A valine in a loop of the target, an N-acetyltransferase, lies where CDR2 and CDR3 of a nanobody binder meet, flanked by glycines and polar side chains.

Target: MSKQKGTLLCSHASWESMDELAGRKIELPCGAIAWWPCHVATQTIGVGTVIGALAHIGRDVVIGDNCRIQGTAYIADKTQIGSEVFIGPGAVITNDRHPPSNGRWSPIMVADKAIIGANATLVAGIRIGEGSVVAAGAVVTKDVPPNEVWGGNPAKFLMGKSAKKQSSTFYRSV

Starting nanobody: DVQLVESGGGLVQPGGSLRLSCAASESISKYYLMAWYRQGPGEQRELVAVITNGGTTIYADSVKGRFTISRDNAKNMVYLLMSNLRPEDTAVYYCNRYWRSPWGQGTQVTVSS

The two are predicted to dock like this:
Amino acid sequence: MSKQKGTLLCSHASWESMDELAGRKIELPCGAIAWWPCHVATQTIGVGTVIGALAHIGRDVVIGDNCRIQGTAYIADKTQIGSEVFIGPGAVITNDRHPPSNGRWSPIMVADKAIIGANATLVAGIRIGEGSVVAAGAVVTKDVPPNEVWGGNPAKFLMGKSAKKQSSTFYRSV
Amino acid sequence: DVQLVESGGGLVQPGGSLRLSCAASESISKYYLMAWYRQGPGEQRELVAVITNGGTTIYADSVKGRFTISRDNAKNMVYLLMSNLRPEDTAVYYCNRYWRSPWGQGTQVTVSS
């Protein structure tokens, strides 16, 4: 009879060394942190970013500084993520590599300070604006303008975060 | 805050080459990711290339094989060598730490016969 679901083939003695099951902190060359086990197939990750256990970071992904990529998030190849971004657990960021999409192959871009809710799905080829919020469980099929909250399936505008200073879906230096 | 000044843009014929320079006001060795971006007429700013302190590079698919990003931490410089230029490369080019504000003025590259 198995005594532990997470422990394969183990005797009772092996349970006392549970650090492997609790994850291990791995420091990346840039000073970012990845919690093993995870899949991190890119080196272009900024300082202060933390990647949770069981996250998948694809090839040619670029992630800025001070992001929080929660465990089980899936970030497809070539995704661009700005700085101070929160990606919730179970979020899926796609890259349109396997149509039947409308032939768009542009990677998703998630701008600075955006918040992607748990289990949200971002459909390839969109931009998520600076400071925007994608609600948990949303399926986002269109660009999200800066500083707006979108939710639902398909996701639609729910509310603004700050109408002051907002002028477009494109963010730029002022 | 670091100040970044782009230069080296200009008018060039298709197939031509340009070398863009980015001068930083302080040491860039502490910035793990440095990048070049571009913004075409009526378009959103897009990433062109990224380079780490260790020399690892990532390029947008549209420029891979034609553009080369490099950095010289001792001189506080970042470069973009552009070869085999095409009309669609026409844009204002910006250098920055990856997706950080503020942005400089940029340098205009125009590819036209």
């Amino acid at each position: 009879m198995s005594k532990q679901k997470g422990t394969l083939l183990c005797s009772h003695a092996s349970w006392e060394s549970m650090d492997e099951l609790a994850g291990r902190k791995i420091e990346l060359p840039c000073g970012a942190i990845a919690w093993w086990p995870c899949h991190v197939a890119t080196q272009t990750i900024g300082v202060g970013t933390v990647i949770g256990a069981l996250a998948h970071i694809g090839r040619d992904v670029v992630i800025g500084d001070n992001c929080r990529i929660q465990g089980t998030a899936y970030i497809a190849d070539k995704t661009q993520i700005g700085s101070e971004v929160f990606i919730g657990p179970g979020a899926v960021i796609t890259n349109d590599r396997h149509p039947p999409s409308n032939g768009r192959w542009s990677p998703i871009m998630v701008a600075d300070k955006a918040i992607i809710g748990a289990n949200a799905t971002l459909v390839a080829g969109i931009r998520i604006g600076e400071g925007s919020v994608v609600a948990a469980g949303a399926v986002v099929t269109k660009d999200v303008p800066p500083n707006e909250v979108w939710g639902g399936n398909p996701a639609k505008f729910l509310m603004g975060k700050s109408a002051k200073k907002q002028s477009s879906t494109f963010y730029r230096s002022v | 805050d670091v100040q970044l000044v782009e230069s080296g843009g200009g008018l060039v014929q298709p197939g031509g080459s340009l070398r863009l320079s980015c001068a930083a006001s302080e040491s860039i060795s502490k910035y793990y990711l440095m990048a070049w971006y571009r913004q075409g007429p009526g378009e959103q700013r897009e990433l062109v290339a990224v380079i780490t302190n260790g020399g690892t590079t990532i390029y947008a698919d549209s420029v891979k094989g034609r553009f080369t990003i490099s950095r010289d931490n001792a001189k506080n410089m970042v470069y973009l060598l552009m070869s085999n230029l095409r009309p669609e490369d026409t844009a204002v080019y910006y250098c920055n730490r990856y997706w950080r504000s503020p942005w400089g003025q940029g340098t205009q590259v125009t590819v036209s016969s």

None of these binders has been made or assayed, and all structures and binding effects are computed. Numbering is sequential along each chain, not by an antibody scheme. Each candidate is compared with the baseline, the best design so far.

## Candidate 1: Leu33Tyr

The binder's Leu33, in CDR1, rests against target Thr44 and Ile45. How does Leu33Tyr affect the predicted thermodynamic favourability of binding?

Result: It goes down sharply, and the starting design remains the baseline. No reliable pose emerges, so contacts offer no explanation, though the ring may fit poorly in leucine's place.

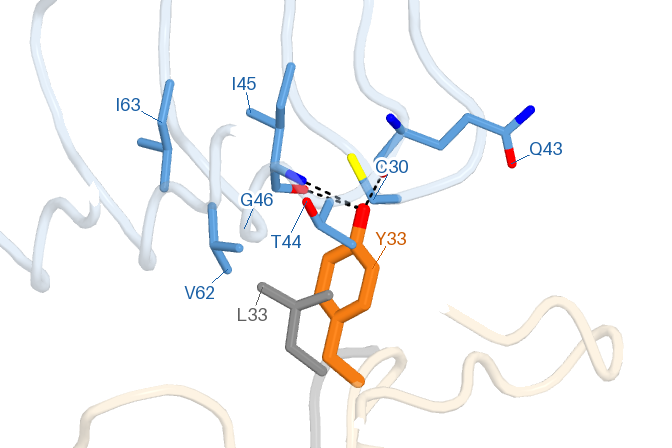
Leu33Tyr near target Thr44 and Ile45, with the old side chain gray, the new one orange and target residues blue. Only one of the repeated predictions is pictured each time, with dashes for its possible hydrogen bonds; the text follows the consensus of the predictions, so the two can differ.

## Candidate 2: Tyr32Ser and Ile58Leu

In the binder's CDR1, Tyr32 touches target Cys30 and hydrogen-bonds to the Gln43 backbone. In CDR2, Ile58 lies against target Thr44, Asp60 and Val62. Would you expect Tyr32Ser with Ile58Leu to help the binder engage?

Result: Yes, the pair is predicted to help and enters the baseline. Ser32 hydrogen-bonds to target Asp65 and the Val47 backbone, Leu58 keeps isoleucine's partners, and binder Arg100 gains a salt bridge to target Asp112. This comparison cannot divide the credit.

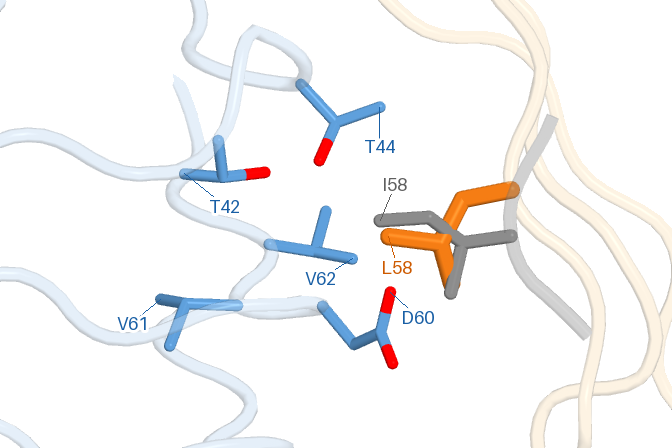
Ile58Leu beside target Thr44, Asp60 and Val62.

## Candidate 3: Trp99Met

The binder's Trp99, in CDR3, hydrogen-bonds to target Gln80 and leans on Met109. If Trp99Met were made, would predicted binding suffer?

Result: No, it would improve, and Met99 is carried forward. It contacts target Gln80, Ile81, Gly82, Met109 and Ala111. A flexible chain probably follows this surface better than a rigid ring, outweighing the lost hydrogen bond.

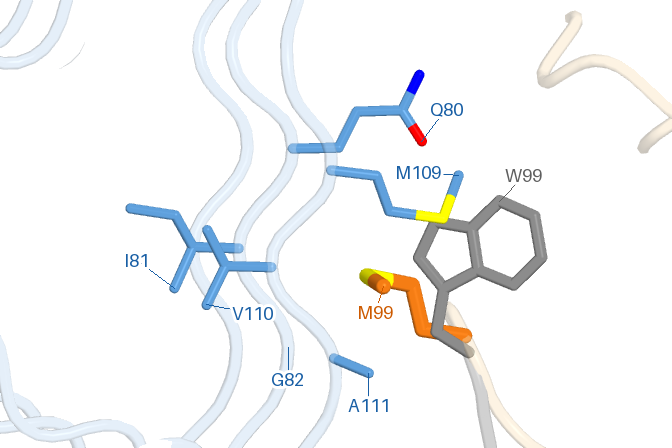
Trp99Met among target Gln80, Ile81, Gly82, Met109 and Ala111.

## Candidate 4: Tyr98Phe

The binder's Tyr98, in CDR3, sits against target Val62, Gly64 and Ile81, hydrogen-bonding to the backbones of Val62 and Ile81. Is predicted binding lower or higher after Tyr98Phe?

Result: Neither; it is essentially the same, and the baseline keeps tyrosine. Phe98 loses both hydrogen bonds but preserves the packing and adds target Gln80, suggesting that the ring matters more than the hydroxyl.

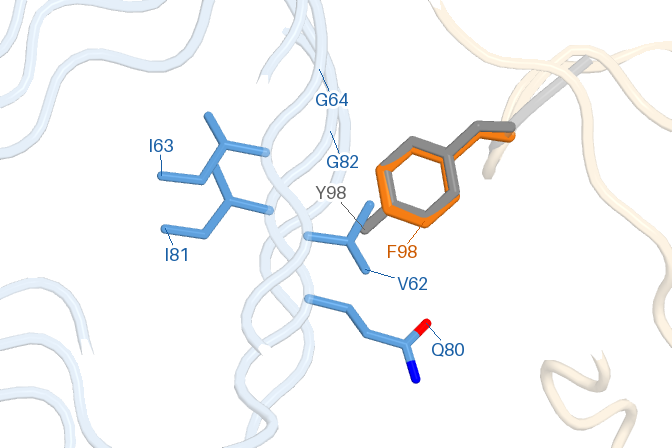
Tyr98Phe beside target Val62, Gly64, Gln80 and Ile81.

## Candidate 5: Ser32Arg and Leu58Tyr

Binder Ser32 hydrogen-bonds to target Val47 and Asp65, while Leu58 covers target Thr44, Asp60 and Val62. Judge the Ser32Arg, Leu58Tyr variant: does predicted binding drop?

Result: Yes, steeply, so the baseline stands. Arg32 trades serine's hydrogen bonds for one to the target's Ile45 backbone and lies along Cys30, Gly46 and Val47. Tyr58 loses target Thr44. Either larger side chain could be responsible.

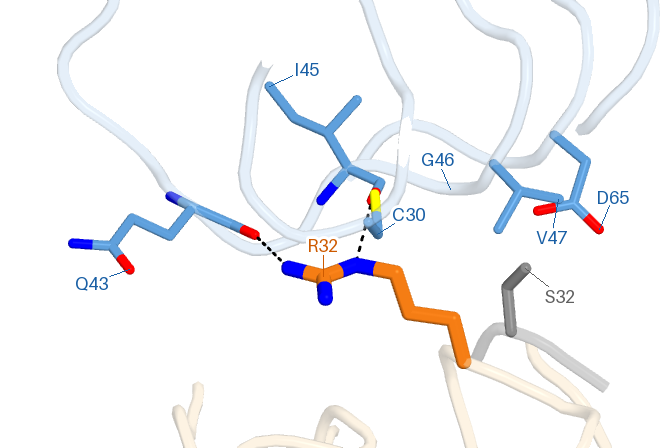
Ser32Arg near target Cys30, Ile45, Val47 and Asp65.

## Candidate 6: Leu33Pro and Thr57Ile

Binder Leu33 now only grazes target Gly46 and Val62 through Gly64, and Thr57, in CDR2, just brushes target Thr44. Classify the predicted effect of Leu33Pro with Thr57Ile on binding as increased, decreased or unchanged.

Result: Greatly decreased, and neither is kept. Both new residues make little contact, and binder Ser32 loses its bond to target Asp65. Proline may distort CDR1, although its effect cannot be separated from isoleucine's.

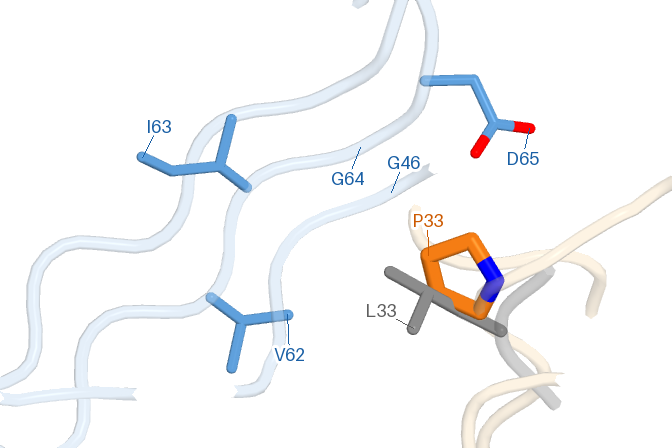
Leu33Pro near target Gly46, Ile63, Gly64 and Asp65.

## Candidate 7: Ser32Trp and Tyr98Leu

Binder Ser32 bonds to target Val47 and Asp65, and Tyr98 spans target Val62, Gly64 and Ile81. What do Ser32Trp and Tyr98Leu together do to the computed favourability of binding?

Result: It goes down, leaving the baseline in place. Trp32 rests on target Pro29 and Cys30 without serine's hydrogen bonds, and Leu98 retains only target Val62. Both losses plausibly contribute.

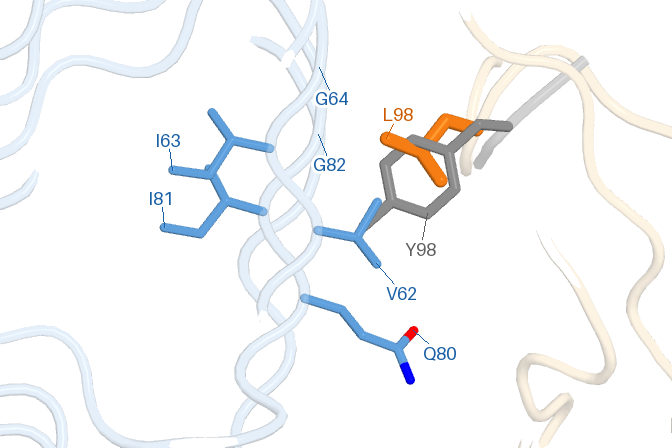
Tyr98Leu beside target Val62, Gly64 and Ile81.

## Candidate 8: Tyr98Met

Binder Tyr98 offers both a ring and a hydroxyl to the target's Val62 and Ile81. Would you expect Tyr98Met alone to help engagement?

Result: No, it is predicted to hinder engagement severely, so tyrosine stays. Met98 touches only target Val62. Since phenylalanine is tolerated, the likely cost is the loss of a flat ring that also reaches target Gly64 and Ile81.

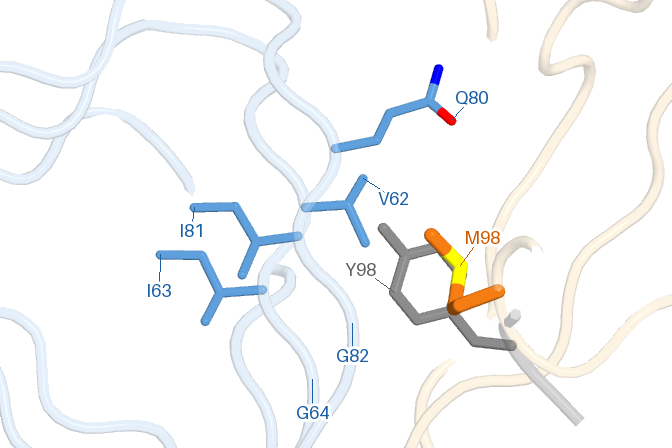
Tyr98Met beside target Val62, Gly64 and Ile81.

## Candidate 9: Leu33Phe and Tyr98Met

Binder Leu33 skims target Val62 through Gly64, a stretch that Tyr98 also contacts. If Leu33Phe and Tyr98Met were combined, would modelled binding suffer?

Result: Yes, badly, and the baseline is retained. Phe33 settles on that stretch and Met98 meets target Val62, Gln80 and Gly82, but binder Met99 loses target Gln80, Ile81 and Gly82. A ring at position 33 apparently cannot replace the one at 98.

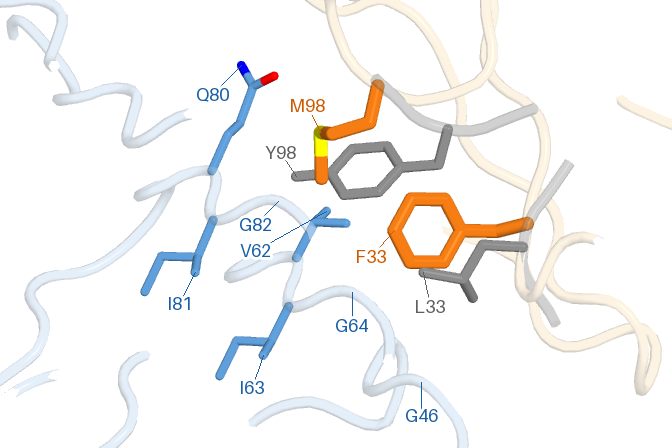
Leu33Phe and Tyr98Met near target Val62, Ile63, Gly64, Gln80 and Gly82.

## Candidate 10: Met99Tyr

Binder Met99 stretches across target Gln80 through Gly82, Met109 and Ala111. Is predicted binding lower or higher after Met99Tyr?

Result: Much lower, so methionine remains. Tyr99 leaves that patch for target Ser83 and Asp112. Like tryptophan, it may be too broad and stiff to settle where methionine does.

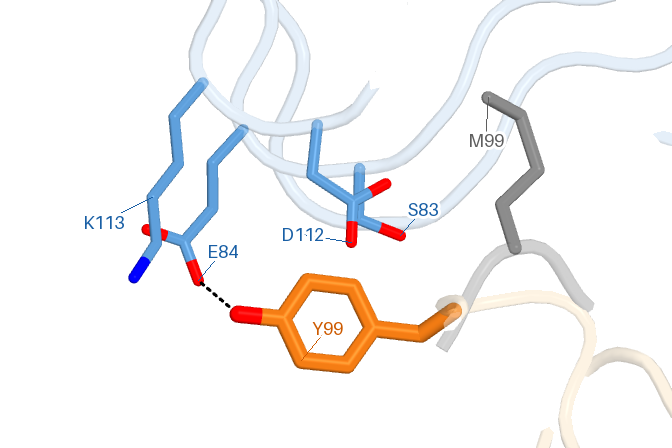
Met99Tyr near target Ser83 and Asp112, with the old binder laid onto the new pose.

## Candidate 11: Arg100Lys

The binder's Arg100, in CDR3, forms a salt bridge with target Asp112. Judge the Arg100Lys variant: does predicted binding drop?

Result: No, it climbs, and Lys100 joins the baseline. Lysine makes the same salt bridge, so the contacts do not explain the gain.

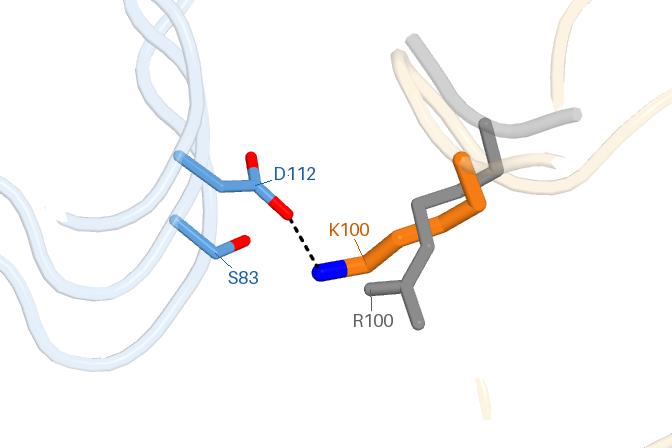
Arg100Lys beside target Ser83 and Asp112.

## Candidate 12: Leu33Asn

In this baseline, binder Leu33 lies against target Gly46. Is the predicted binding increased, decreased or unchanged by Leu33Asn?

Result: Greatly decreased, and leucine is kept. Asn33 exchanges that contact for a hydrogen bond to the target's Ile63 backbone. Together with the ring and proline variants, this suggests that both leucine's shape and its nonpolar character matter.

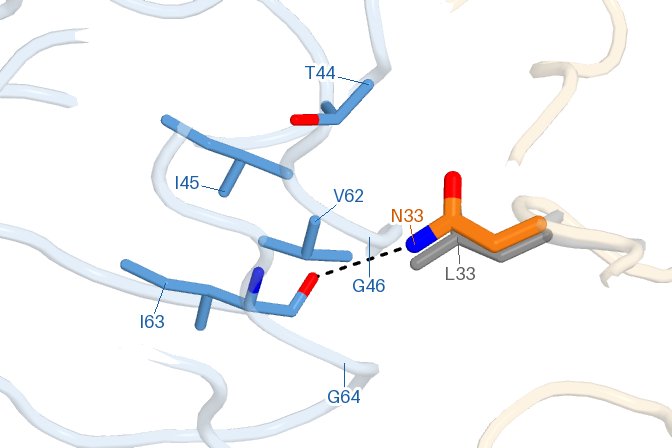
Leu33Asn near target Gly46 and Ile63.

## Candidate 13: Ser32Tyr

Binder Ser32 links target Asp65 and the Val47 backbone. How is the predicted favourability of binding affected by Ser32Tyr, which restores the starting residue?

Result: It falls sharply, so serine stays. Tyr32 touches target Cys30 and Val47 but makes neither hydrogen bond. This isolates a benefit of serine, probably because its short side chain places a hydroxyl where larger residues cannot.

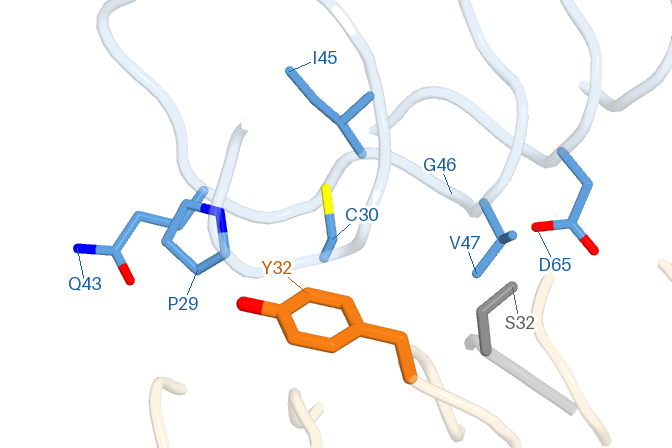
Ser32Tyr near target Cys30, Val47 and Asp65.

## Candidate 14: Leu58Ile

Binder Leu58 rests on target Thr44, Asp60 and Val62. Would you expect Leu58Ile, a return to the starting residue, to help engagement?

Result: No, it is predicted to hinder, and the baseline holds. Ile58 has the same partners, though binder Leu33 loses target Gly46. The contacts explain little; branching nearer the backbone may fit less comfortably.

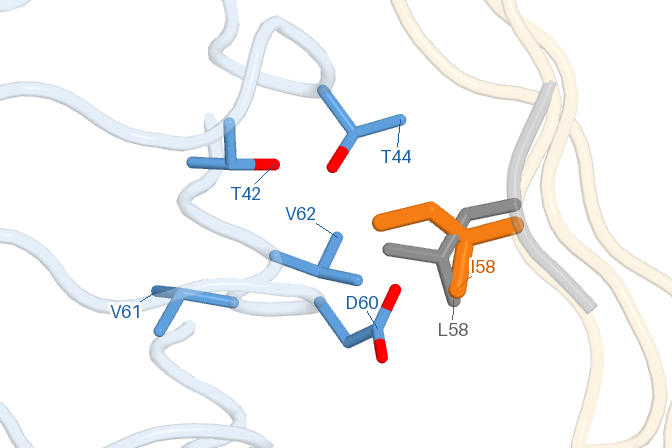
Leu58Ile beside target Thr44, Asp60 and Val62.

## Candidate 15: Tyr98Gln and Lys100Gln

Binder Tyr98 contacts target Val62, Gly64 and Ile81, and Lys100 pairs with target Asp112. If Tyr98Gln and Lys100Gln were made, would predicted binding suffer?

Result: Yes, heavily, and neither is adopted. Gln98 gives up the ring's contacts for a hydrogen bond to target Ser83, while neutral Gln100 hardly reaches target Asp112. Lost packing and lost charge may both count.

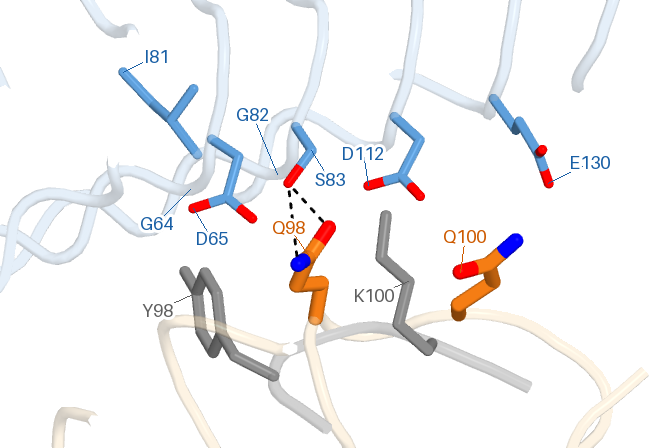
Tyr98Gln and Lys100Gln near target Ile81, Ser83 and Asp112.

## What the target wants

The best design is candidate 11, carrying Tyr32Ser, Ile58Leu, Trp99Met and Arg100Lys. It is predicted to bind far better than the start, with a confidently modelled interface.

Final nanobody: DVQLVESGGGLVQPGGSLRLSCAASESISKYSLMAWYRQGPGEQRELVAVITNGGTTLYADSVKGRFTISRDNAKNMVYLLMSNLRPEDTAVYYCNRYMKSPWGQGTQVTVSS

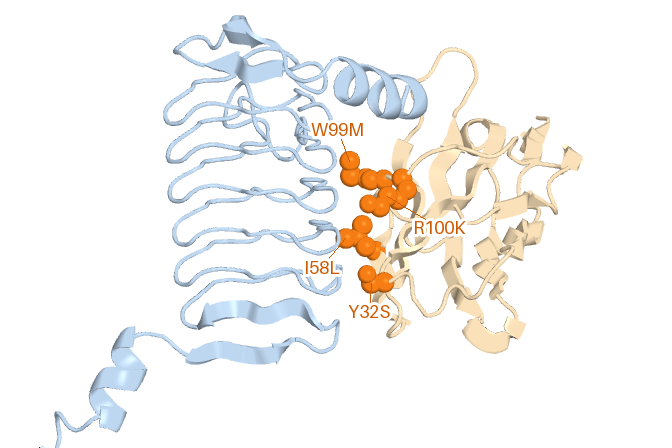
The final complex, with the target pale blue, the binder pale orange and the side chains that differ from the start as orange spheres.

In the binder's CDR3, the predictions favor tyrosine or phenylalanine at 98 against target Val62, Gly64 and Ile81, flexible methionine at 99 across target Gly82, Met109 and Ala111, and lysine at 100 opposite target Asp112. In CDR1 they favor a small serine at 32, bonded to target Val47 and Asp65, with leucine at 33. In CDR2 they favor leucine at 58 over target Thr44, Asp60 and Val62.

They weigh against bulky residues at binder position 32, replacing leucine at 33, losing the ring at 98 and placing a ring at 99. Hydrogen bonds alone are a poor guide here: the modelled interface can spare those of Tyr98 and Trp99 when packing is kept or extended.